Biochemist: The target is a STAS domain-containing protein from Bacteroidota, possibly just one domain of it, and the binder is a 67-residue minibinder.

Target sequence: MNMQVKIDTKEKFTVITPVNPGLHDNLAEEATQLLLPYLQKDTKNIVLNLREVKTMEAEFAGTMASLQQKFYENNVSFVICCLNTALEDYLEELEILELLNAAPTETEAWDIVQMEEIERELLDDIEPLFNDHHEKERN

Starting binder: SLELIIQALERGEKVIELVLLTLKIIKGSKSEGNKRDLRERIINIVTEYILYVEKVYEIVKEEARQQ

Modelled complex:
């Protein structure tokens, strides 16, 4: 079965909602091919809403964590949300849940994306001023 | 210069927005480790802002003395 998703494009992020009740290992490559190109788009941030997902296999979960890391390395948000309790327990047993940037609801995932964008903006603006004035203080 | 003061105030508005949004996220979080990490990020950003403002003050003060 192919990966099936609903896509909702917002101003600052795209909400991607898989409708497959099981995210099996054989879908991992298709998920990568779907999500990784967002790093090249105008709106890059991803909210992956898993509200319709009941089960997930271990290699898919590992691929999801790796995609999150790749987005993070590119200064782009990748936030997962709406994991049900059974799936949370499963991912915790695999020691994957602790790696995930996850929120209980989609609205909270939106807040995390916004927080990370403001944080990135603040860090870009500060660095040049601190470097210049650090040397002047030595006198 | 007046421009540096305005820039510092504009950055302060973003710092406040960040803190309020992060506190909202902390309130919703179930993970004590995540809450601790987020609180530390707030403290770090506020501390950097205070240091930035102190440097702006010293620059403005020195400019005024040289006039």
């Amino acid at each position: 079965m192919n990966m099936q998703v609903k896509i909702d494009t917002k101003e600052k992020f795209t909400v991607i909602t898989p409708v497959n009740p099981g995210l099996h290992d054989n879908l991992a490559e298709e998920a990568t091919q779907l999500l990784l190109p967002y790093l090249q788009k105008d709106t890059k941030n991803i909210v992956l809403n898993l509200r319709e997902v009941k089960t997930m296999e271990a290699e898919f979960a590992g691929t999801m964590a790796s995609l999150q890391q790749k987005f993070y390395e590119n200064n782009v948000s990748f936030v997962i949300c709406c994991l049900n309790t059974a799936l949370e327990d499963y991912l915790e047993e695999l020691e994957i849940l602790e790696l995930l940037n996850a929120a209980p609801t989609e609205t909270e995932a939106w807040d995390i994306v916004q927080m990370e964008e403001i944080e990135r903006e603040l860090l870009d603006d500060i660095e040049p001023l601190f470097n210049d004035h650090h040397e002047k203080e030595r006198n | 210069s007046l421009e540096l003061i305005i820039q510092a105030l504009e950055r302060g508005e973003k710092v406040i927005e960040l803190v309020l949004l992060t506190l909202k996220i902390i309130k919703g979080s179930k993970s004590e480790g995540n809450k601790r990490d987020l609180r530390e990020r707030i403290i770090n950003i506020v501390t950097e802002y205070i240091l930035y403002v102190e440097k702006v003050y010293e620059i403005v003060k020195e400019e005024a003395r040289q006039q």

Where do they meet?

Structural biologist: Two binder helices lie along a helical stretch of the target, roughly E108 to F130, that mixes hydrophobic and acidic side chains. Residues numbered above 67 are always the target's. All structures and binding effects here are computed, and none has been tested experimentally.

Biochemist: Each round is compared with the reference, the best design so far. What do K14N and L21I do to the starting binder?

Structural biologist: Together they are predicted to diminish binding. In the first helix, N14 still touches the target's L122 but loses lysine's salt bridge to E121. I21 keeps leucine's partners, D111, Q114 and M115, and binder E17 gains a hydrogen bond to Q114. Neither replacement can be blamed individually.

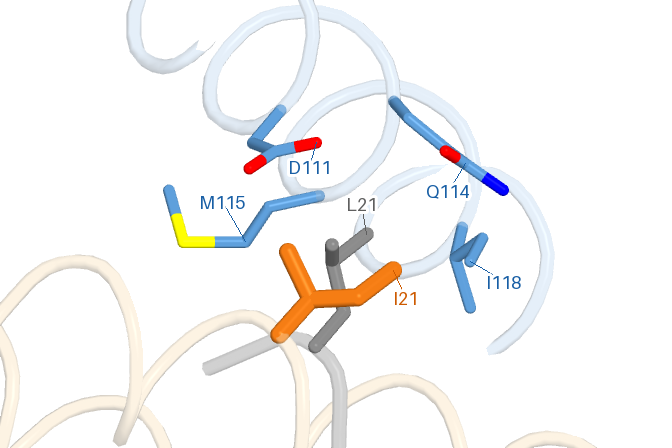
L21I beside target D111, Q114 and M115, with the old side chain gray, the new one orange and target residues blue. Dashes in these pictures mark polar contacts in a single prediction; the text counts only contacts that most of the models share.

Biochemist: What about L18R with L38M?

Structural biologist: That variant is predicted to bind far worse. L18 lies against the target's M115, I118, E119 and L122, while L38 reaches M115 from the second helix. The variant cannot be placed reliably, so its contacts are unknown. Burying a charge at 18 is a plausible cause.

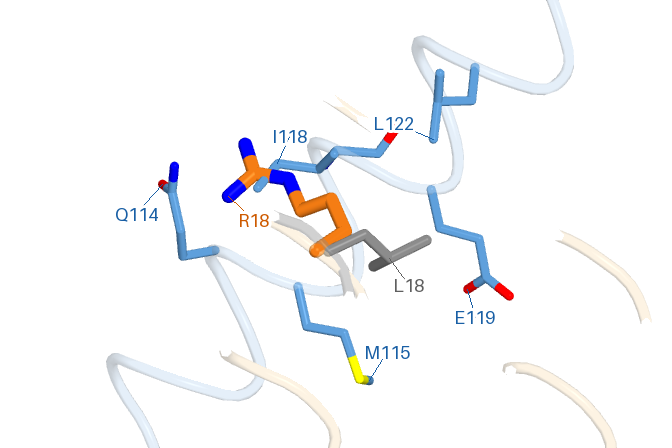
L18R, with the variant laid onto the earlier design's pose, near target M115, I118, E119 and L122.

Biochemist: And L21Y with R41Q?

Structural biologist: The pair comes out far behind in the prediction, again without a trustworthy arrangement. Tyrosine may crowd the spot where L21 meets target D111, Q114 and M115, and neutral glutamine cannot reproduce the salt bridge from R41, in the second helix, to target E119.

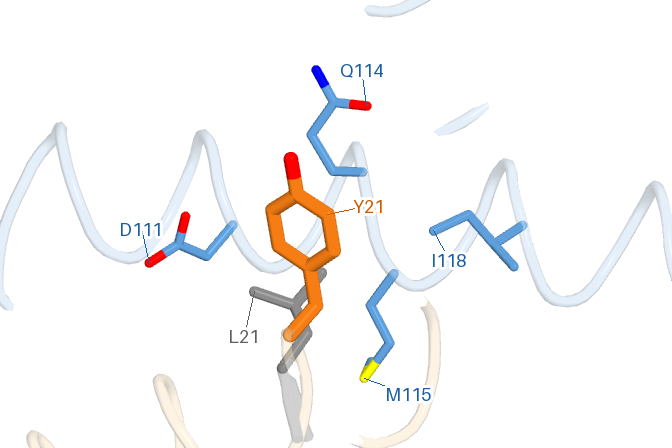
L21Y beside target D111, Q114, M115 and I118.

Biochemist: How does L38R fare?

Structural biologist: It is computed to be unfavorable. Leucine rests on the target's M115, whereas arginine only grazes N101, I112 and M115. Binder E17 gains a hydrogen bond to Q114, but a charged side chain is probably a poor cover for the hydrophobic methionine.

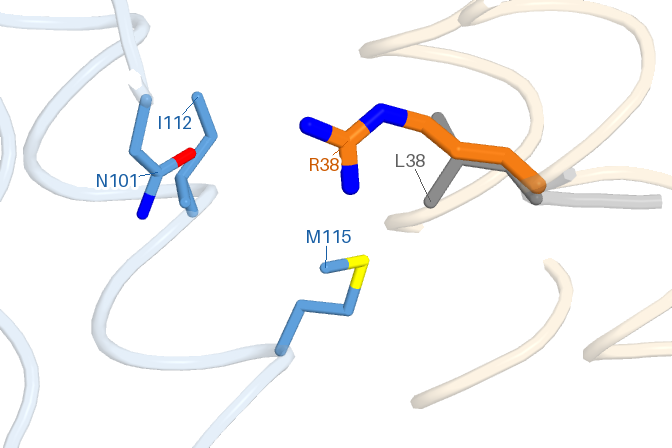
L38R near target N101, I112 and M115.

Biochemist: What happens with R11I?

Structural biologist: It is predicted to boost binding greatly, and becomes the reference. In the first helix, R11 touches target L122, D125 and I126 and hydrogen-bonds to the L122 backbone. Isoleucine keeps only D125 and I126. Elsewhere, binder R41 gains M115 and a salt bridge to E116, and I45 gains L122, while K14 and L18 lose L122 and K24 loses its packing against D111. A compact hydrophobic residue may let the second helix settle closer.

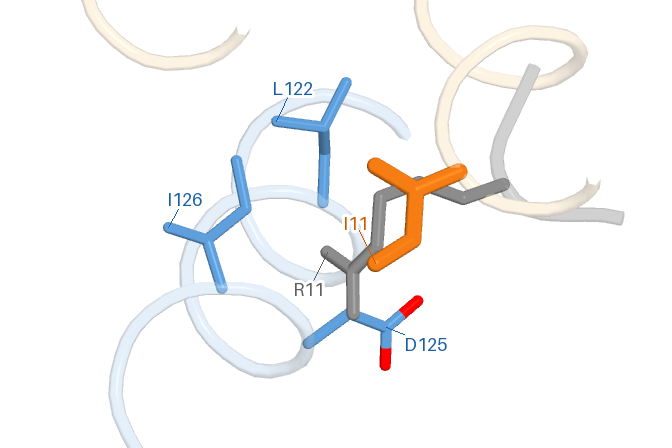
R11I beside target L122, D125 and I126.

Biochemist: And I11F at that same position?

Structural biologist: This is predicted to bind worse, so I11 stays. Phenylalanine also meets target D125 and I126, so the contacts alone do not explain the difference. Since isoleucine outranks both arginine and phenylalanine, I infer that compact shape matters here.

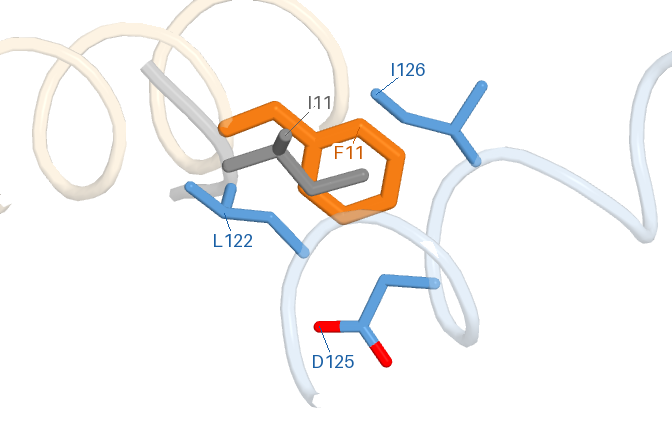
I11F beside target L122, D125 and I126.

Biochemist: What do R41P and I59V do together?

Structural biologist: They are computed to be strongly unfavorable. Proline gives up arginine's contact with target M115 and its salt bridges to E116 and E119, and scarcely reaches E119. Lacking a backbone amide hydrogen, it may also disturb the second helix. Farther along that helix, the shorter V59 lets go of L129. The first helix regains contacts with M115 and L122, apparently without compensating.

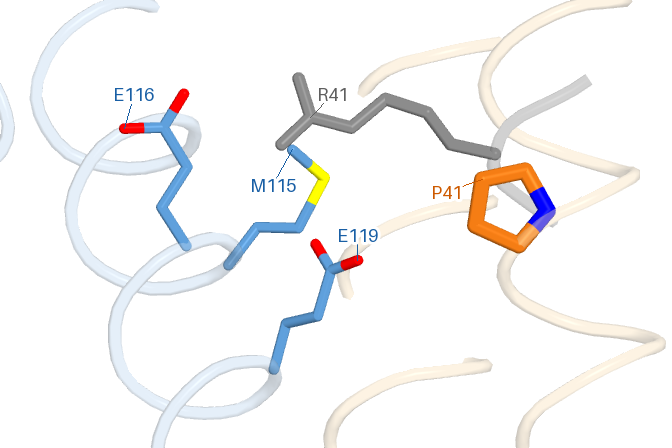
R41P near target M115, E116 and E119.

Biochemist: What about R41Y with I59Y?

Structural biologist: That design is predicted to bind far worse, with no dependable placement on the target. Tyrosine cannot supply arginine's charge toward target E116 and E119, and a ring at 59 may fit poorly by L129. Their shares of the loss cannot be separated.

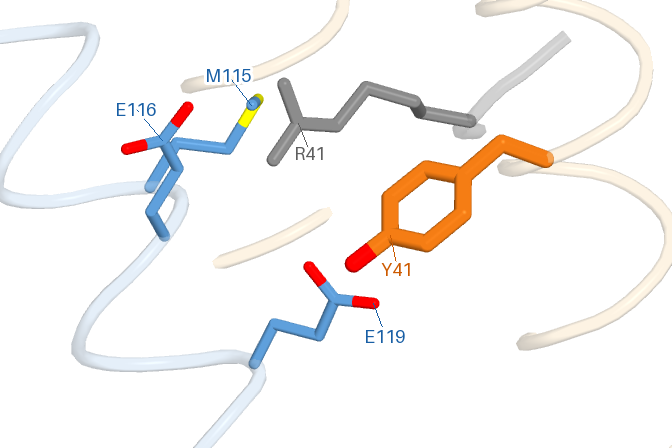
R41Y near target M115, E116 and E119.

Biochemist: How does L51Q compare?

Structural biologist: It comes out about level in the prediction, and L51 stays. In the second helix, glutamine lies against the target's F130 as leucine does, suggesting that this contact does not demand a fully hydrophobic side chain.

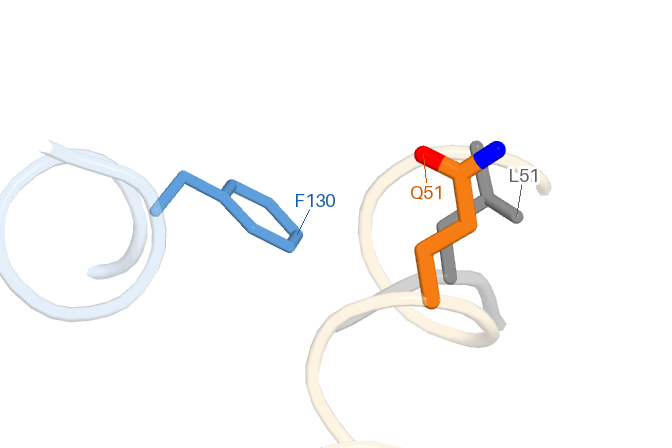
L51Q beside target F130.

Biochemist: And Y52I with K55M?

Structural biologist: These second-helix replacements are predicted to diminish binding. Position 52 keeps target I126 and trades L129 for F130, while 55 keeps L129 but loses F130 and E135. Binder R41 also loses M115 and its E116 salt bridge, and I45 loses L123, although the first helix gains contacts. Removing a positive charge near an acidic surface may contribute.

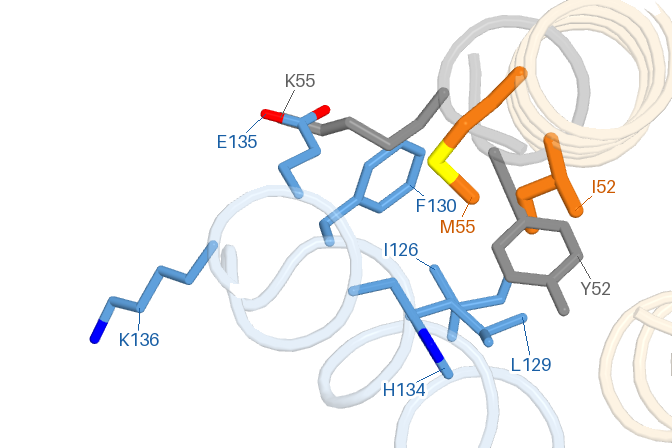
K55M and Y52I near target I126, L129, F130 and E135.

Biochemist: What about L18F with E48L?

Structural biologist: The pair comes out ahead in the prediction, and both are carried into the reference. F18 keeps target M115 and E119 and exchanges I118 for L122, which binder K14 also regains. In the second helix, E48 only brushes I126 and F130, and leucine brushes those and L123. The ring may fill the hydrophobic patch better, and L48 removes a negative charge facing an acidic target, but neither earns the credit alone.

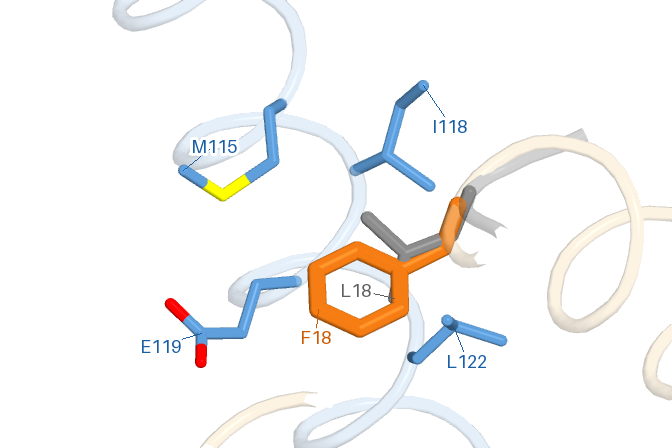
L18F among target M115, I118, E119 and L122.

Biochemist: What does R41E do?

Structural biologist: It is predicted to bind worse. The salt bridges to target E116 and E119 vanish along with the M115 contact, and glutamate sits close to the like-charged E119. Binder I45 also loses L123. As a lone replacement, this is the most direct evidence for arginine here, probably because its charge complements the target's.

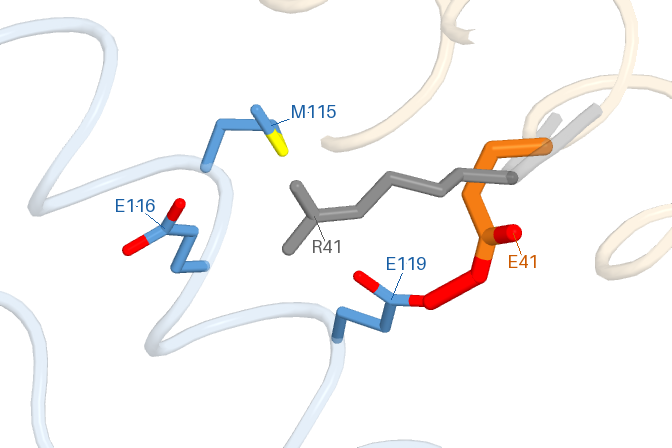
R41E near target M115, E116 and E119.

Biochemist: And G28A?

Structural biologist: Predicted binding is about the same, so glycine remains. G28, in the first helix, lightly skims target P104 and E108. Alanine's methyl group settles against E108, but a small nonpolar contact with glutamate seems to add little.

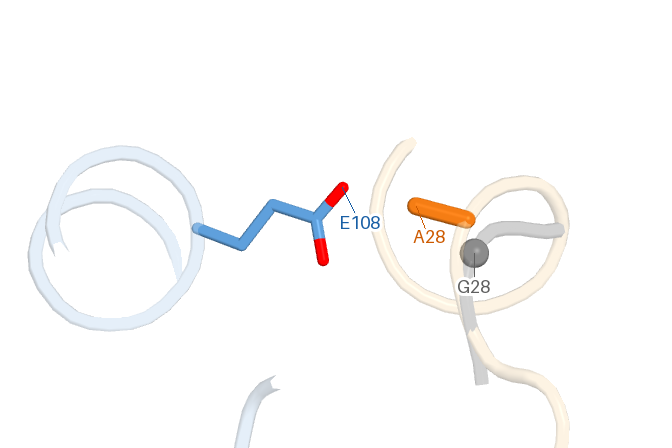
G28A beside target E108.

Biochemist: How does Y52I fare by itself?

Structural biologist: It is computed to be roughly neutral, and Y52 stays. Isoleucine retains target I126, L129 and F130, and binder I59 picks up H133, so the aromatic ring appears dispensable. That casts suspicion on K55M or the combination in the earlier pair, though the reference has since changed.

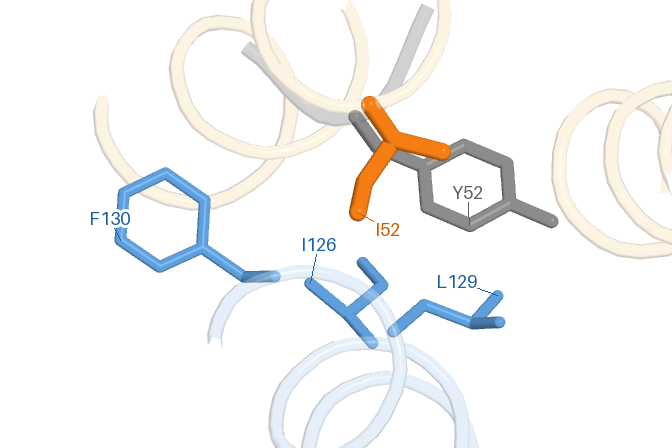
Y52I beside target I126, L129 and F130.

Biochemist: What about L51I with I59D?

Structural biologist: They come out about even in the prediction and are not kept. I51 maintains the contact with target F130, while D59 and binder K55 both lose L129. Those contacts seem expendable, which points toward position 41 in the earlier rounds changing both 41 and 59.

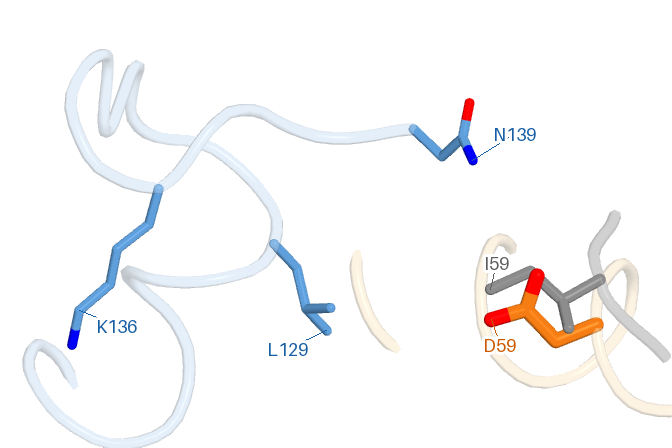
I59D with target L129, K136 and N139.

Biochemist: And K30G?

Structural biologist: Predicted binding is essentially unchanged, and the reference stands. Neither lysine nor glycine at this binder loop position engages the target consistently, so there is presumably little to lose.

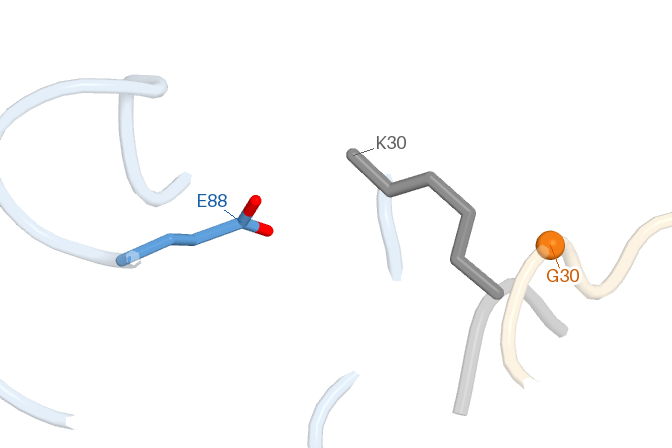
K30G with target E88.

Biochemist: What does K14N do alone?

Structural biologist: It is predicted to bind about as well, and K14 stays. Asparagine keeps target L122 but forfeits the salt bridges to E121 and D125. Salt bridges exposed to water often contribute little, which may apply here. L21I becomes the likelier cause of the first round's loss, although that background differs.

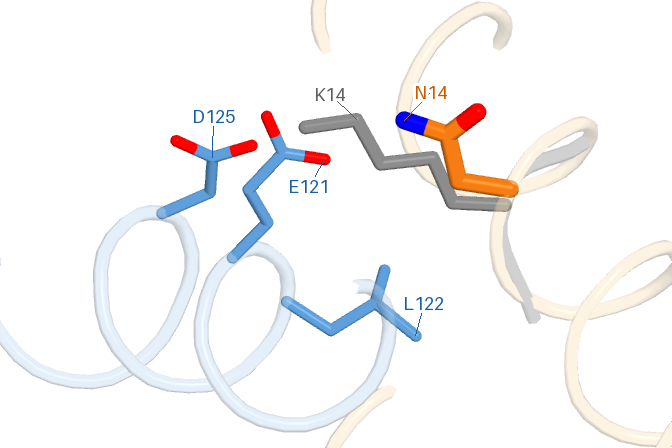
K14N near target E121, L122 and D125.

Biochemist: How about L21Q with R41I?

Structural biologist: They are predicted to diminish binding sharply. Q21 keeps target D111 and M115 and hydrogen-bonds to the D111 backbone, but loses Q114. I41 hardly reaches E119 and loses M115 and arginine's salt bridges. Binder I45 also parts from E119 and L123, and K14 from E121. Both the missing charge and a polar group beside M115 may hurt.

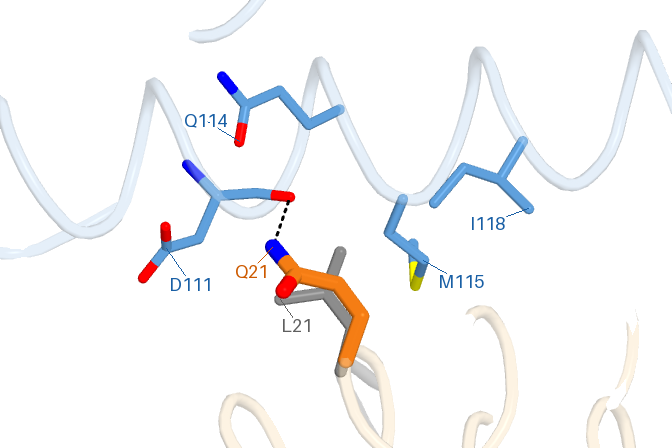
L21Q beside target D111, Q114, M115 and I118.

Biochemist: And E62D?

Structural biologist: It is computed to make no real difference and is not adopted. Late in the second helix, neither side chain holds a lasting contact with the target, and the charge is conserved.

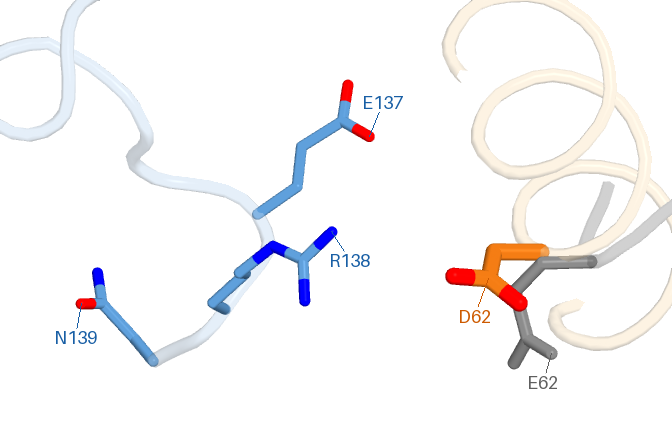
E62D with target E137, R138 and N139.

Biochemist: Which design is best overall?

Structural biologist: The one carrying R11I, L18F and E48L, which is predicted to bind far better than the start, with a confidently modeled interface.

Its sequence: SLELIIQALEIGEKVIEFVLLTLKIIKGSKSEGNKRDLRERIINIVTLYILYVEKVYEIVKEEARQQ

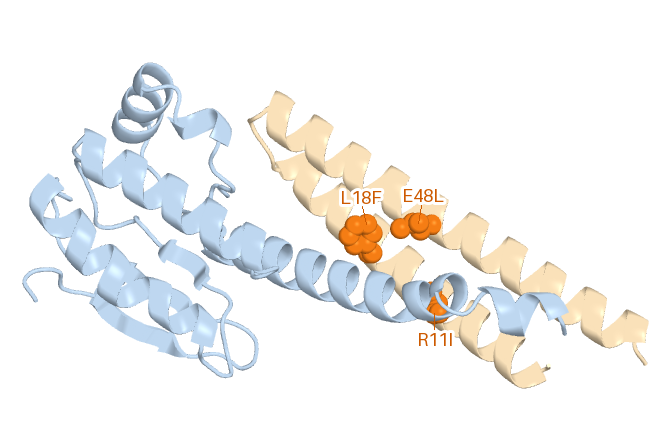
The whole final complex, target pale blue and binder pale orange, with the R11I, L18F and E48L side chains as orange spheres.

Biochemist: What does this target want from a binder?

Structural biologist: The predictions favor hydrophobic cover along the target's M115, L122, I126 and F130, plus a well-placed positive charge. On the binder's first helix, that means compact isoleucine at 11, a large hydrophobic residue at 18 and probably leucine at 21, supported by V15 and I25. Phenylalanine at 18 is favored in combination with leucine at 48. On the second helix, they favor arginine at 41, facing target E116 and E119, with I45 alongside. Binder positions 14, 28, 30, 51, 52, 59 and 62 tolerate some change.

They disfavor arginine or phenylalanine at 11, arginine at 38 and glutamate at 41. With less certainty, because the replacements come in pairs, they also argue against a charge at 18, methionine at 55, and the other departures tried from L21 and R41.